A threonine at the end of a short helix stands out in this site on the antibiotic biosynthesis monooxygenase from Actinomycetes. In the starting antibody Fv, a leucine and an isoleucine from VH and a tryptophan from VL all closed around it. Every structure and effect described here was predicted, and none rests on a binding measurement.

Target sequence: MSVIMIAEVAGADATFIDAMRAAGVAEALATRPGFVSHISGAADSGYRVVEVWESREAHQDWVDKVVLPNMPPGAPAPTTEYIDLLMAVPEG

Starting design: VH: QVQLQQSGAELVKPGASVKISCKASGVTFKRYLTNWVKQRPGKGLEWIGQIIPFNRVINYNGKFKGKATLTADKSSSTAYMQLSSLSSEDSAVYFCARFDTRSIDKLDDYWGQGTSVTVSS VL: DIQMTQTTSSLSASLGDRVTISCRASQDVLGELNWYQQKPDGTVKLLIYYADKLNSGVPSRFSGSGSGTDYSLTISNLEQEDIATYFCQQIPLVPWTFGGGTKLEIK

Predicted starting complex, target first:
Amino acid sequence: MSVIMIAEVAGADATFIDAMRAAGVAEALATRPGFVSHISGAADSGYRVVEVWESREAHQDWVDKVVLPNMPPGAPAPTTEYIDLLMAVPEG
Amino acid sequence: QVQLQQSGAELVKPGASVKISCKASGVTFKRYLTNWVKQRPGKGLEWIGQIIPFNRVINYNGKFKGKATLTADKSSSTAYMQLSSLSSEDSAVYFCARFDTRSIDKLDDYWGQGTSVTVSS
Amino acid sequence: DIQMTQTTSSLSASLGDRVTISCRASQDVLGELNWYQQKPDGTVKLLIYYADKLNSGVPSRFSGSGSGTDYSLTISNLEQEDIATYFCQQIPLVPWTFGGGTKLEIK
Repeated sequence: MSVIMIAEVAGADATFIDAMRAAGVAEALATRPGFVSHISGAADSGYRVVEVWESREAHQDWVDKVVLPNMPPGAPAPTTEYIDLLMAVPEG
Repeated sequence: QVQLQQSGAELVKPGASVKISCKASGVTFKRYLTNWVKQRPGKGLEWIGQIIPFNRVINYNGKFKGKATLTADKSSSTAYMQLSSLSSEDSAVYFCARFDTRSIDKLDDYWGQGTSVTVSS
Repeated sequence: DIQMTQTTSSLSASLGDRVTISCRASQDVLGELNWYQQKPDGTVKLLIYYADKLNSGVPSRFSGSGSGTDYSLTISNLEQEDIATYFCQQIPLVPWTFGGGTKLEIK
């Protein structure tokens, strides 16, 4: 079952994406098995990420192999929530 | 099984542009990417960039930004790389390679035969 | 960028030998490392993916090992057809990068 993944890095601002681009993480995202889509932005409470993945396991593999090893030092642990995907427009 | 056929050798003058094609045939999959790789004579493999049609994403090696332009035509299952403002340093064999990205446990890839580009006075 | 280093650029060995080709990454790649063979005619093929998984159709005398920053390709019982240049490649980060290659020759 495809999932909607919702995460937030508390207190992070727009510079978070600059760090992930400098590390090559942002560009690697679309290469990952099971990745579908990504949107993210800076909210008042932190840097917020919404992604669609073909499975929870595919997102977890991405986090374990690429995201966590390349997080900026001192970045707070992100919150993460998964929701079953019921509808997407455009599909896929 | 996927088979990749690249366009033929090119002999061109400095300052010109070339466009190399890479046509896939056989069983195709929804989730794949096409890499482009440069190899100068007697040298190693150098990654130029990749095009990912599923998500409409193109990643470039910064060394090749402005030199290479990657495009694709999904209906013909063909990827293209254009090289601009050619100089002697661009003389090389250029490969395309298609990687299946459906699974976290298995990677399949297929390489084209290579396209020789020679830039001469 | 992750830099991939193959310190041995050329290696000579005899038929039947066991040879090991090394690759070092500038940071942990967590096993996301591939090995490629380029034959003298220029043909490139994937041998090993994800550090230690044998690609379909590749002879079992090829194996991969390693973790963290240090990886190896081993060829047991070297055969004439194994004359080639061997490249490692990392895949977790963009830009994707190759090692400089190790050219294997038969004495």

Antibody residues are marked VH or VL and numbered sequentially along each chain.

## VL L93F

The mutant VL L93F ranked far lower than the starting design. The CDR-L3 leucine had rested against target V25 and N70, whereas phenylalanine yielded no reliable model of the complex. A rigid aromatic ring may have been too bulky here.

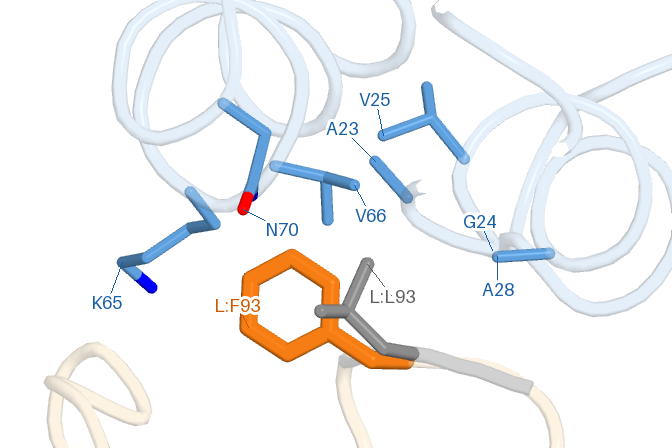
VL L93F is overlaid on the earlier pose near target V25 and N70, with the old side chain gray, the new one orange and target residues blue. Throughout, dashed lines are the polar contacts of just the one model drawn; the text goes by what most predictions agree on, which may be fewer bonds.

## VH R102T

VH R102T was predicted to be tolerated, with no gain. Both residues only grazed target P33, so this CDR-H3 arginine apparently contributed little at this stage. VH N55 lost its contacts with target F35 and V36 without evident cost.

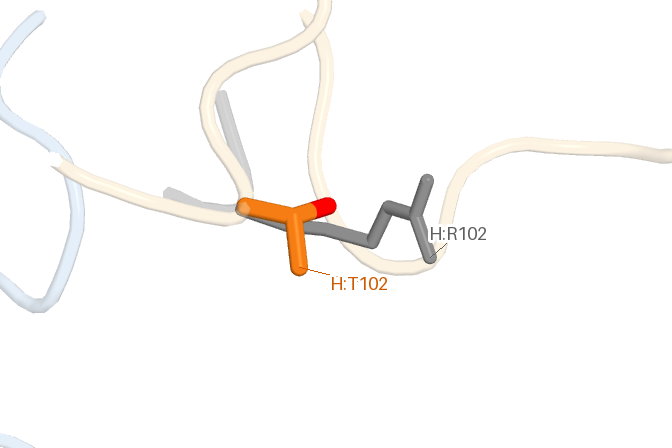
VH R102T is shown with no target residue close enough to be drawn.

## VL V94G

With VL V94G, predicted binding was far weaker. The valine had lain against target E27 and A28 and formed a backbone hydrogen bond with G24; with glycine, the complex could not be placed confidently. Removing the side chain probably cost both packing and rigidity in CDR-L3.

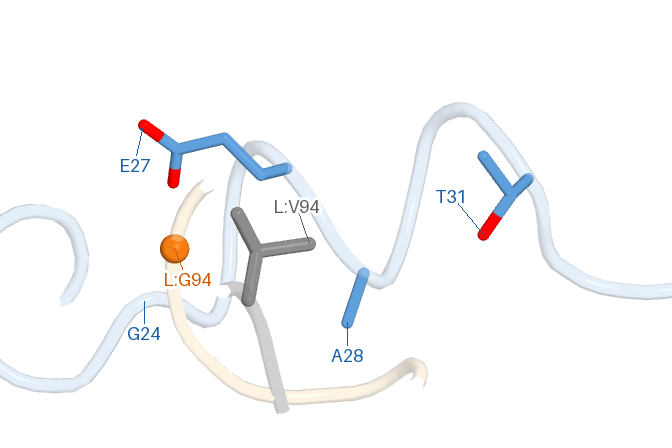
VL V94G is shown beside target G24, E27, A28 and T31.

## VH T34D+T101L with VL P92L

The mutant combining VH T34D+T101L and VL P92L ranked higher and became the best design so far. VL L92 packed against target K65 and V66, which the proline had only brushed, plausibly a better hydrophobic fit. VH position 34 had no steady contact before or after, and VH L101 lost the threonine's faint contacts with target T31, P33 and G34.

VH R102 now lay against target P33 and hydrogen-bonded to the T31 backbone, although it approached the like-charged R32. VH R31 and N55 lost their backbone hydrogen bonds to target F35 and V36, respectively. The gain could not be assigned to any single change.

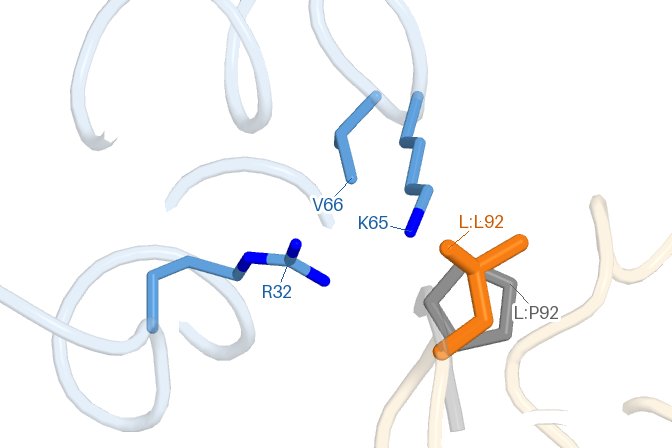
VL P92L is shown with target R32, K65 and V66.

## VH S103G

VH S103G ranked worse than the best design so far. Serine and glycine both made only marginal contact with target P33, but neighboring VH R102 lost its hold on target T31 and P33. Glycine may have made CDR-H3 too flexible.

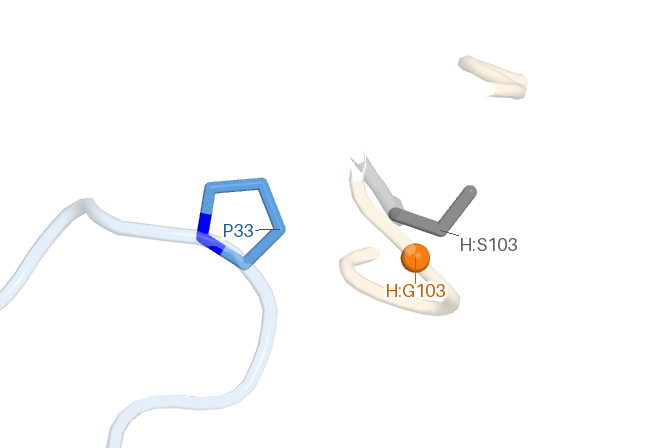
VH S103G is shown next to target P33.

## VH N55L

VH N55L left predicted binding about the same and was not kept. In CDR-H2, leucine turned the asparagine's light contact with target A30 and F35 into packing, while VH F54 lost contact with target V36. The two effects may have canceled.

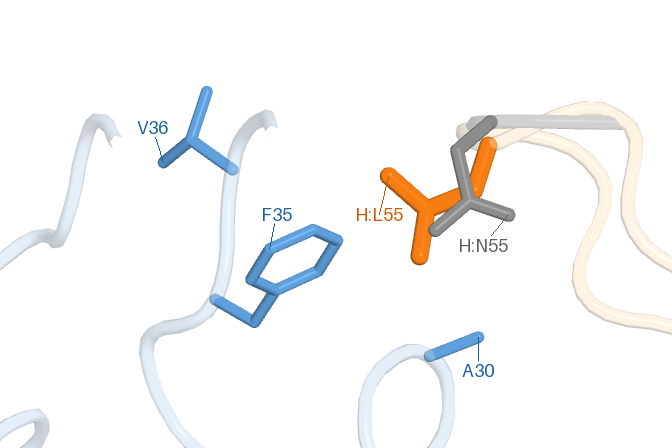
VH N55L is shown with target A30, F35 and V36.

## VH R31L

VH R31L was predicted to be severely damaging. The CDR-H1 arginine had formed a salt bridge with target E54 and lain against V36, and no dependable pose emerged with leucine. A shorter, uncharged side chain could not supply that ion pair, which probably helped anchor the antibody.

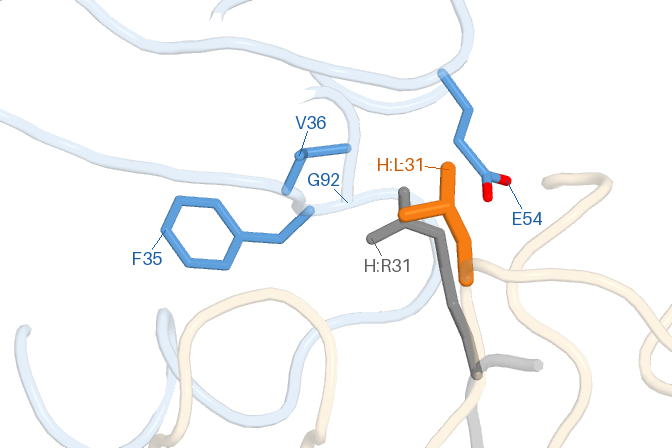
VH R31L is shown near target F35, V36, E54 and G92.

## VH R31M

Predicted binding was weaker for VH R31M. Methionine touched target G34 and E54 but could not replace the salt bridge. VH R102 lost its contacts, while VH L101 and I104 moved against target P33 and VH L101 gained a backbone hydrogen bond to G34. Comparison with leucine suggested that a long, flexible chain preserved part of the arginine's role, and that the charge also mattered.

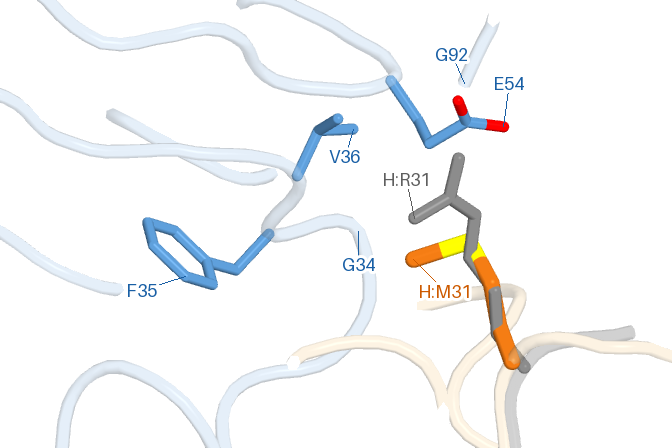
VH R31M is shown with target G34, V36 and E54.

## VL L30K

VL L30K was expected to help and was carried forward. Like the leucine, this CDR-L1 lysine lay against target K65, and VL L92 lost its own contact with that residue. The contacts did not explain the gain, although lysine may suit a partly exposed position better than leucine.

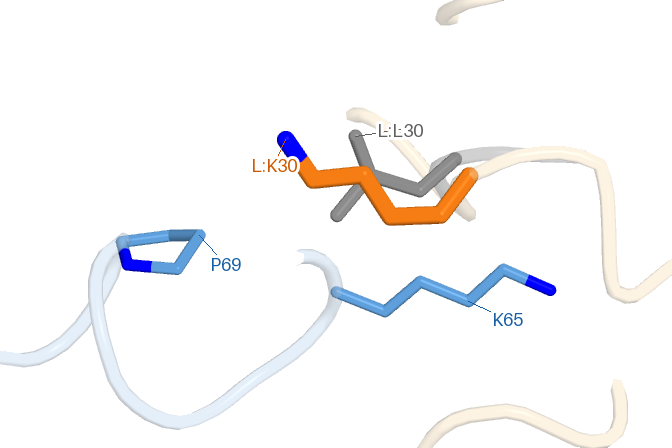
VL L30K is shown beside target K65 and P69.

## VH S103D

The mutant VH S103D ranked about level with the best design so far. Aspartate, like serine, only skimmed target P33. VH R102 lost the same contacts as in the glycine mutant, so their loss alone could not account for the glycine penalty.

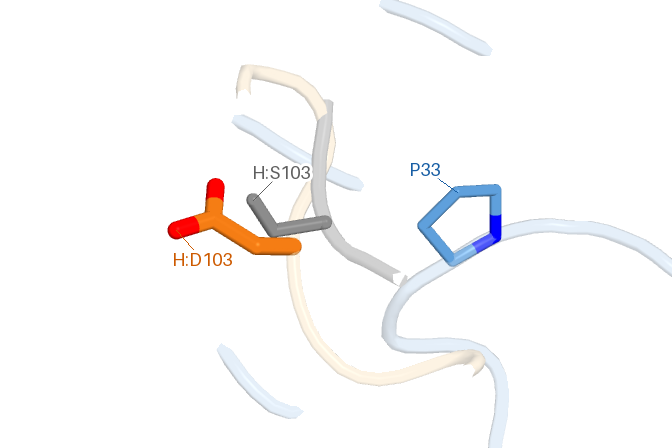
VH S103D is shown next to target P33.

## VL D52S

VL D52S made no appreciable difference to predicted binding. Neither residue at this CDR-L2 position made steady contact with the target, which probably explains why the charge was dispensable.

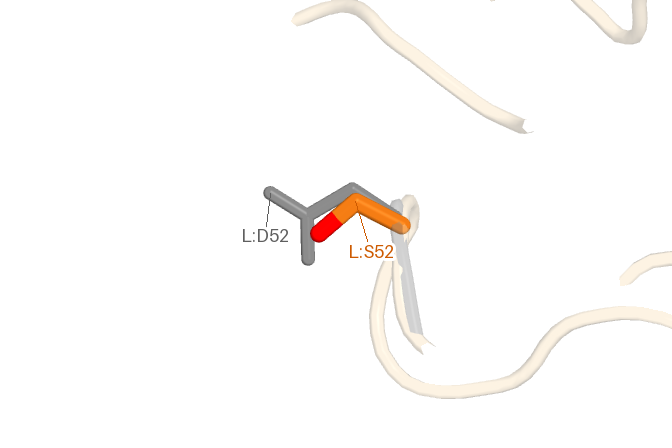
VL D52S is shown with no target residue within drawing range.

## VH F54I with VL L92M+W96Q

Together, VH F54I and VL L92M+W96Q ranked far worse. Three hydrophobic contacts faded: VH position 54 left target V36, VL position 92 loosened from V66, and VL position 96 scarcely reached T31. VH R102 also disengaged. New hydrogen bonds from VH R31, N55 and L101 to the target backbone at G34 to V36 did not compensate. Lost packing was the likely cause, but the share of each change remained unknown.

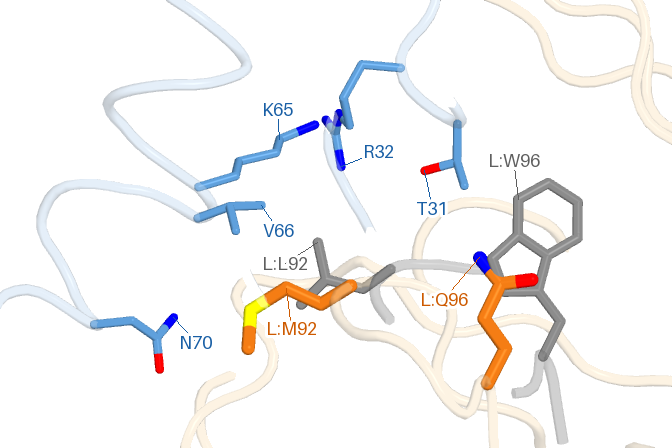
VL L92M+W96Q is shown with target T31, R32, K65 and V66.

## VL L93Q

VL L93Q was expected to hurt greatly. The leucine by now sat loosely against target G24, A28 and V66, whereas glutamine only brushed A23, and VH R102 lost its contacts. A polar amide was probably a poor match for this nonpolar patch.

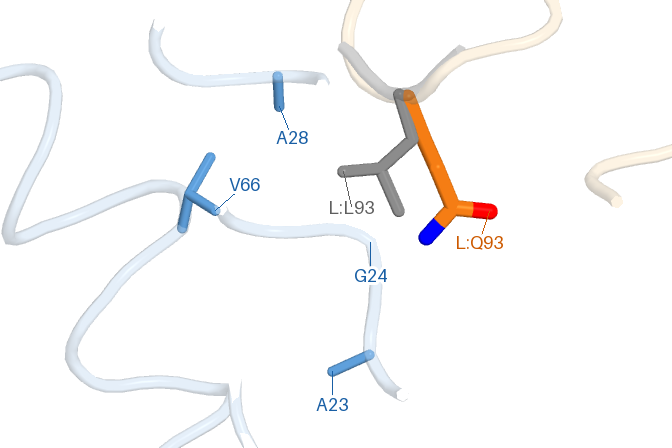
VL L93Q is shown near target A23, G24, A28 and V66.

## VH N55A

VH N55A was predicted to be advantageous and became the best design so far. Alanine kept only the light contact with target A30, while VH F54 gained packing against target F35 and VH R102 moved clear of the like-charged target R32. Since leucine had brought no gain, the benefit plausibly came from a small side chain leaving room for the neighboring ring.

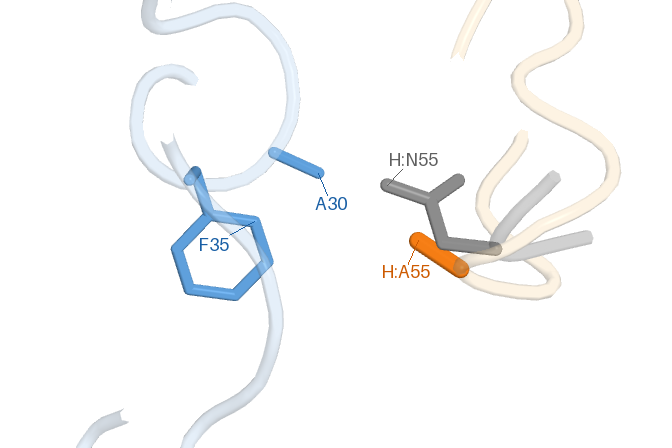
VH N55A is shown with target A30 and F35.

## VH L33Y

The mutant VH L33Y ranked much lower. Tyrosine kept the leucine's contact with target T31 and added hydrogen bonds to the backbone of A30 and R32, while VH L101 reached target P33. However, VH I52 lost contact with target T31, and VH K30 lost a backbone hydrogen bond to target G92. The larger ring probably crowded the packing around the threonine.

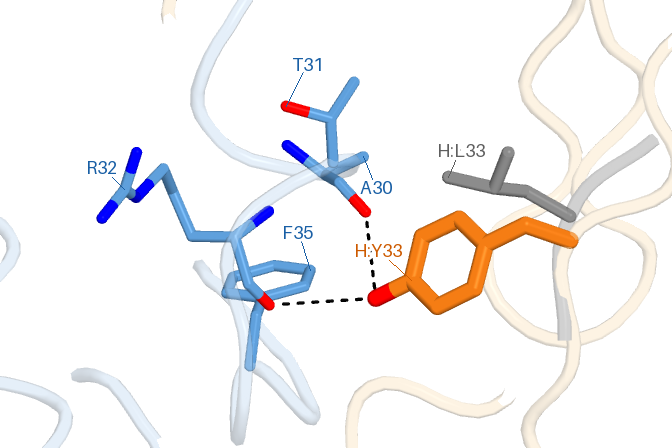
VH L33Y is shown with target A30, T31, R32 and F35.

## VH F54Y

Predicted binding was essentially unchanged by VH F54Y, and phenylalanine was retained. Tyrosine preserved the packing against target F35 and V36 and added a hydrogen bond to the F35 backbone. That bond may only have repaid the cost of taking the hydroxyl out of water.

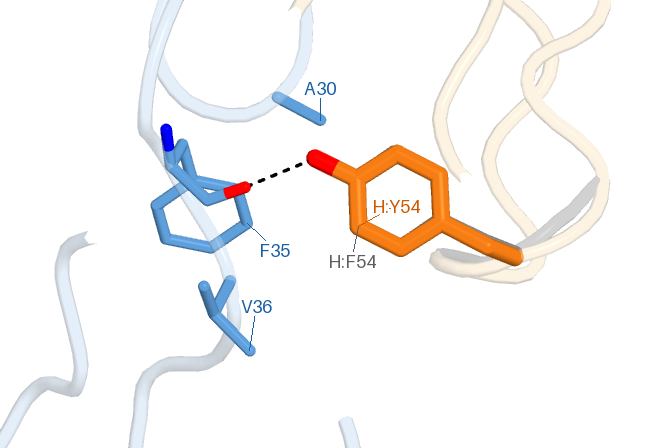
VH F54Y is shown with target A30, F35 and V36.

## VL L93M

VL L93M ranked about the same and was not adopted. Methionine settled against target G24 and V66, which leucine had touched only lightly. Alongside the phenylalanine and glutamine mutants, this suggested a need for a nonpolar, nonaromatic side chain.

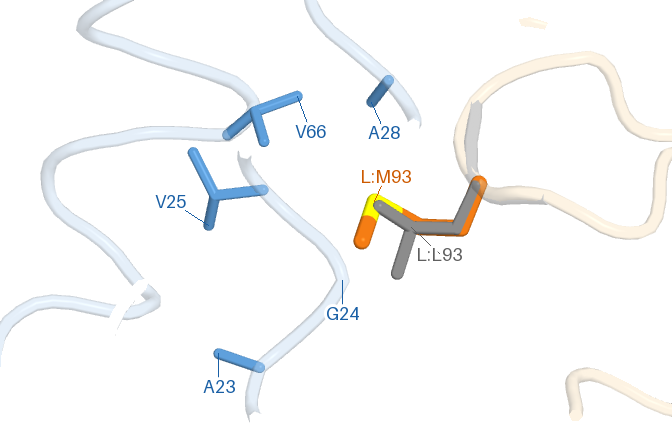
VL L93M is shown near target G24, A28 and V66.

## Final design and site preferences

The best design overall carried VH T34D+N55A+T101L and VL L30K+P92L. It ranked far higher than the start, and its interface was predicted with confidence.

Final design: VH: QVQLQQSGAELVKPGASVKISCKASGVTFKRYLDNWVKQRPGKGLEWIGQIIPFARVINYNGKFKGKATLTADKSSSTAYMQLSSLSSEDSAVYFCARFDLRSIDKLDDYWGQGTSVTVSS VL: DIQMTQTTSSLSASLGDRVTISCRASQDVKGELNWYQQKPDGTVKLLIYYADKLNSGVPSRFSGSGSGTDYSLTISNLEQEDIATYFCQQILLVPWTFGGGTKLEIK

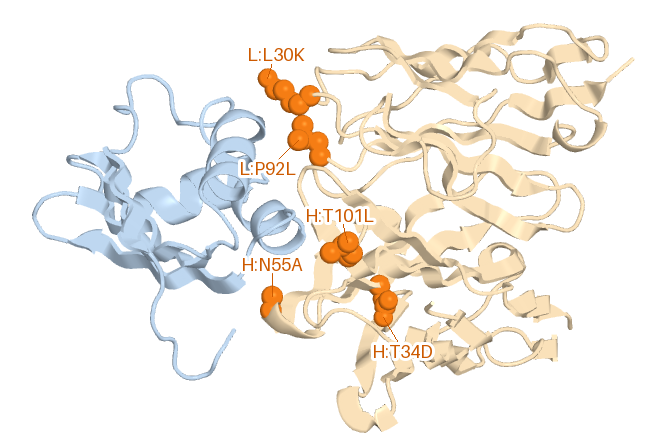
The final complex is shown with the target pale blue, the antibody pale orange and the side chains that differ from the start as orange spheres.

The predictions favored close hydrophobic packing around target A30 and T31, supplied by VH L33, I52 and V57 and VL W96. They favored arginine at VH 31 to pair with target E54, and an aromatic ring at VH 54 against target F35 and V36, with a small alanine beside it at VH 55. In CDR-L3, they supported valine at VL 94 against target E27 and leucine or methionine at VL 93. VL L92 covered target V66, although its benefit was never isolated, and lysine was preferred to leucine at VL 30. VL E32, which paired with target R32 and K65, and VH I104, which lay against target E57, A58 and D61, were never varied.

The predictions disfavored aromatic rings at VH 33 and VL 93, a polar amide at VL 93, glycine at VL 94 or VH 103, and loss of the charge at VH 31. Extra hydrogen bonds to the target backbone did not make up for disturbed packing.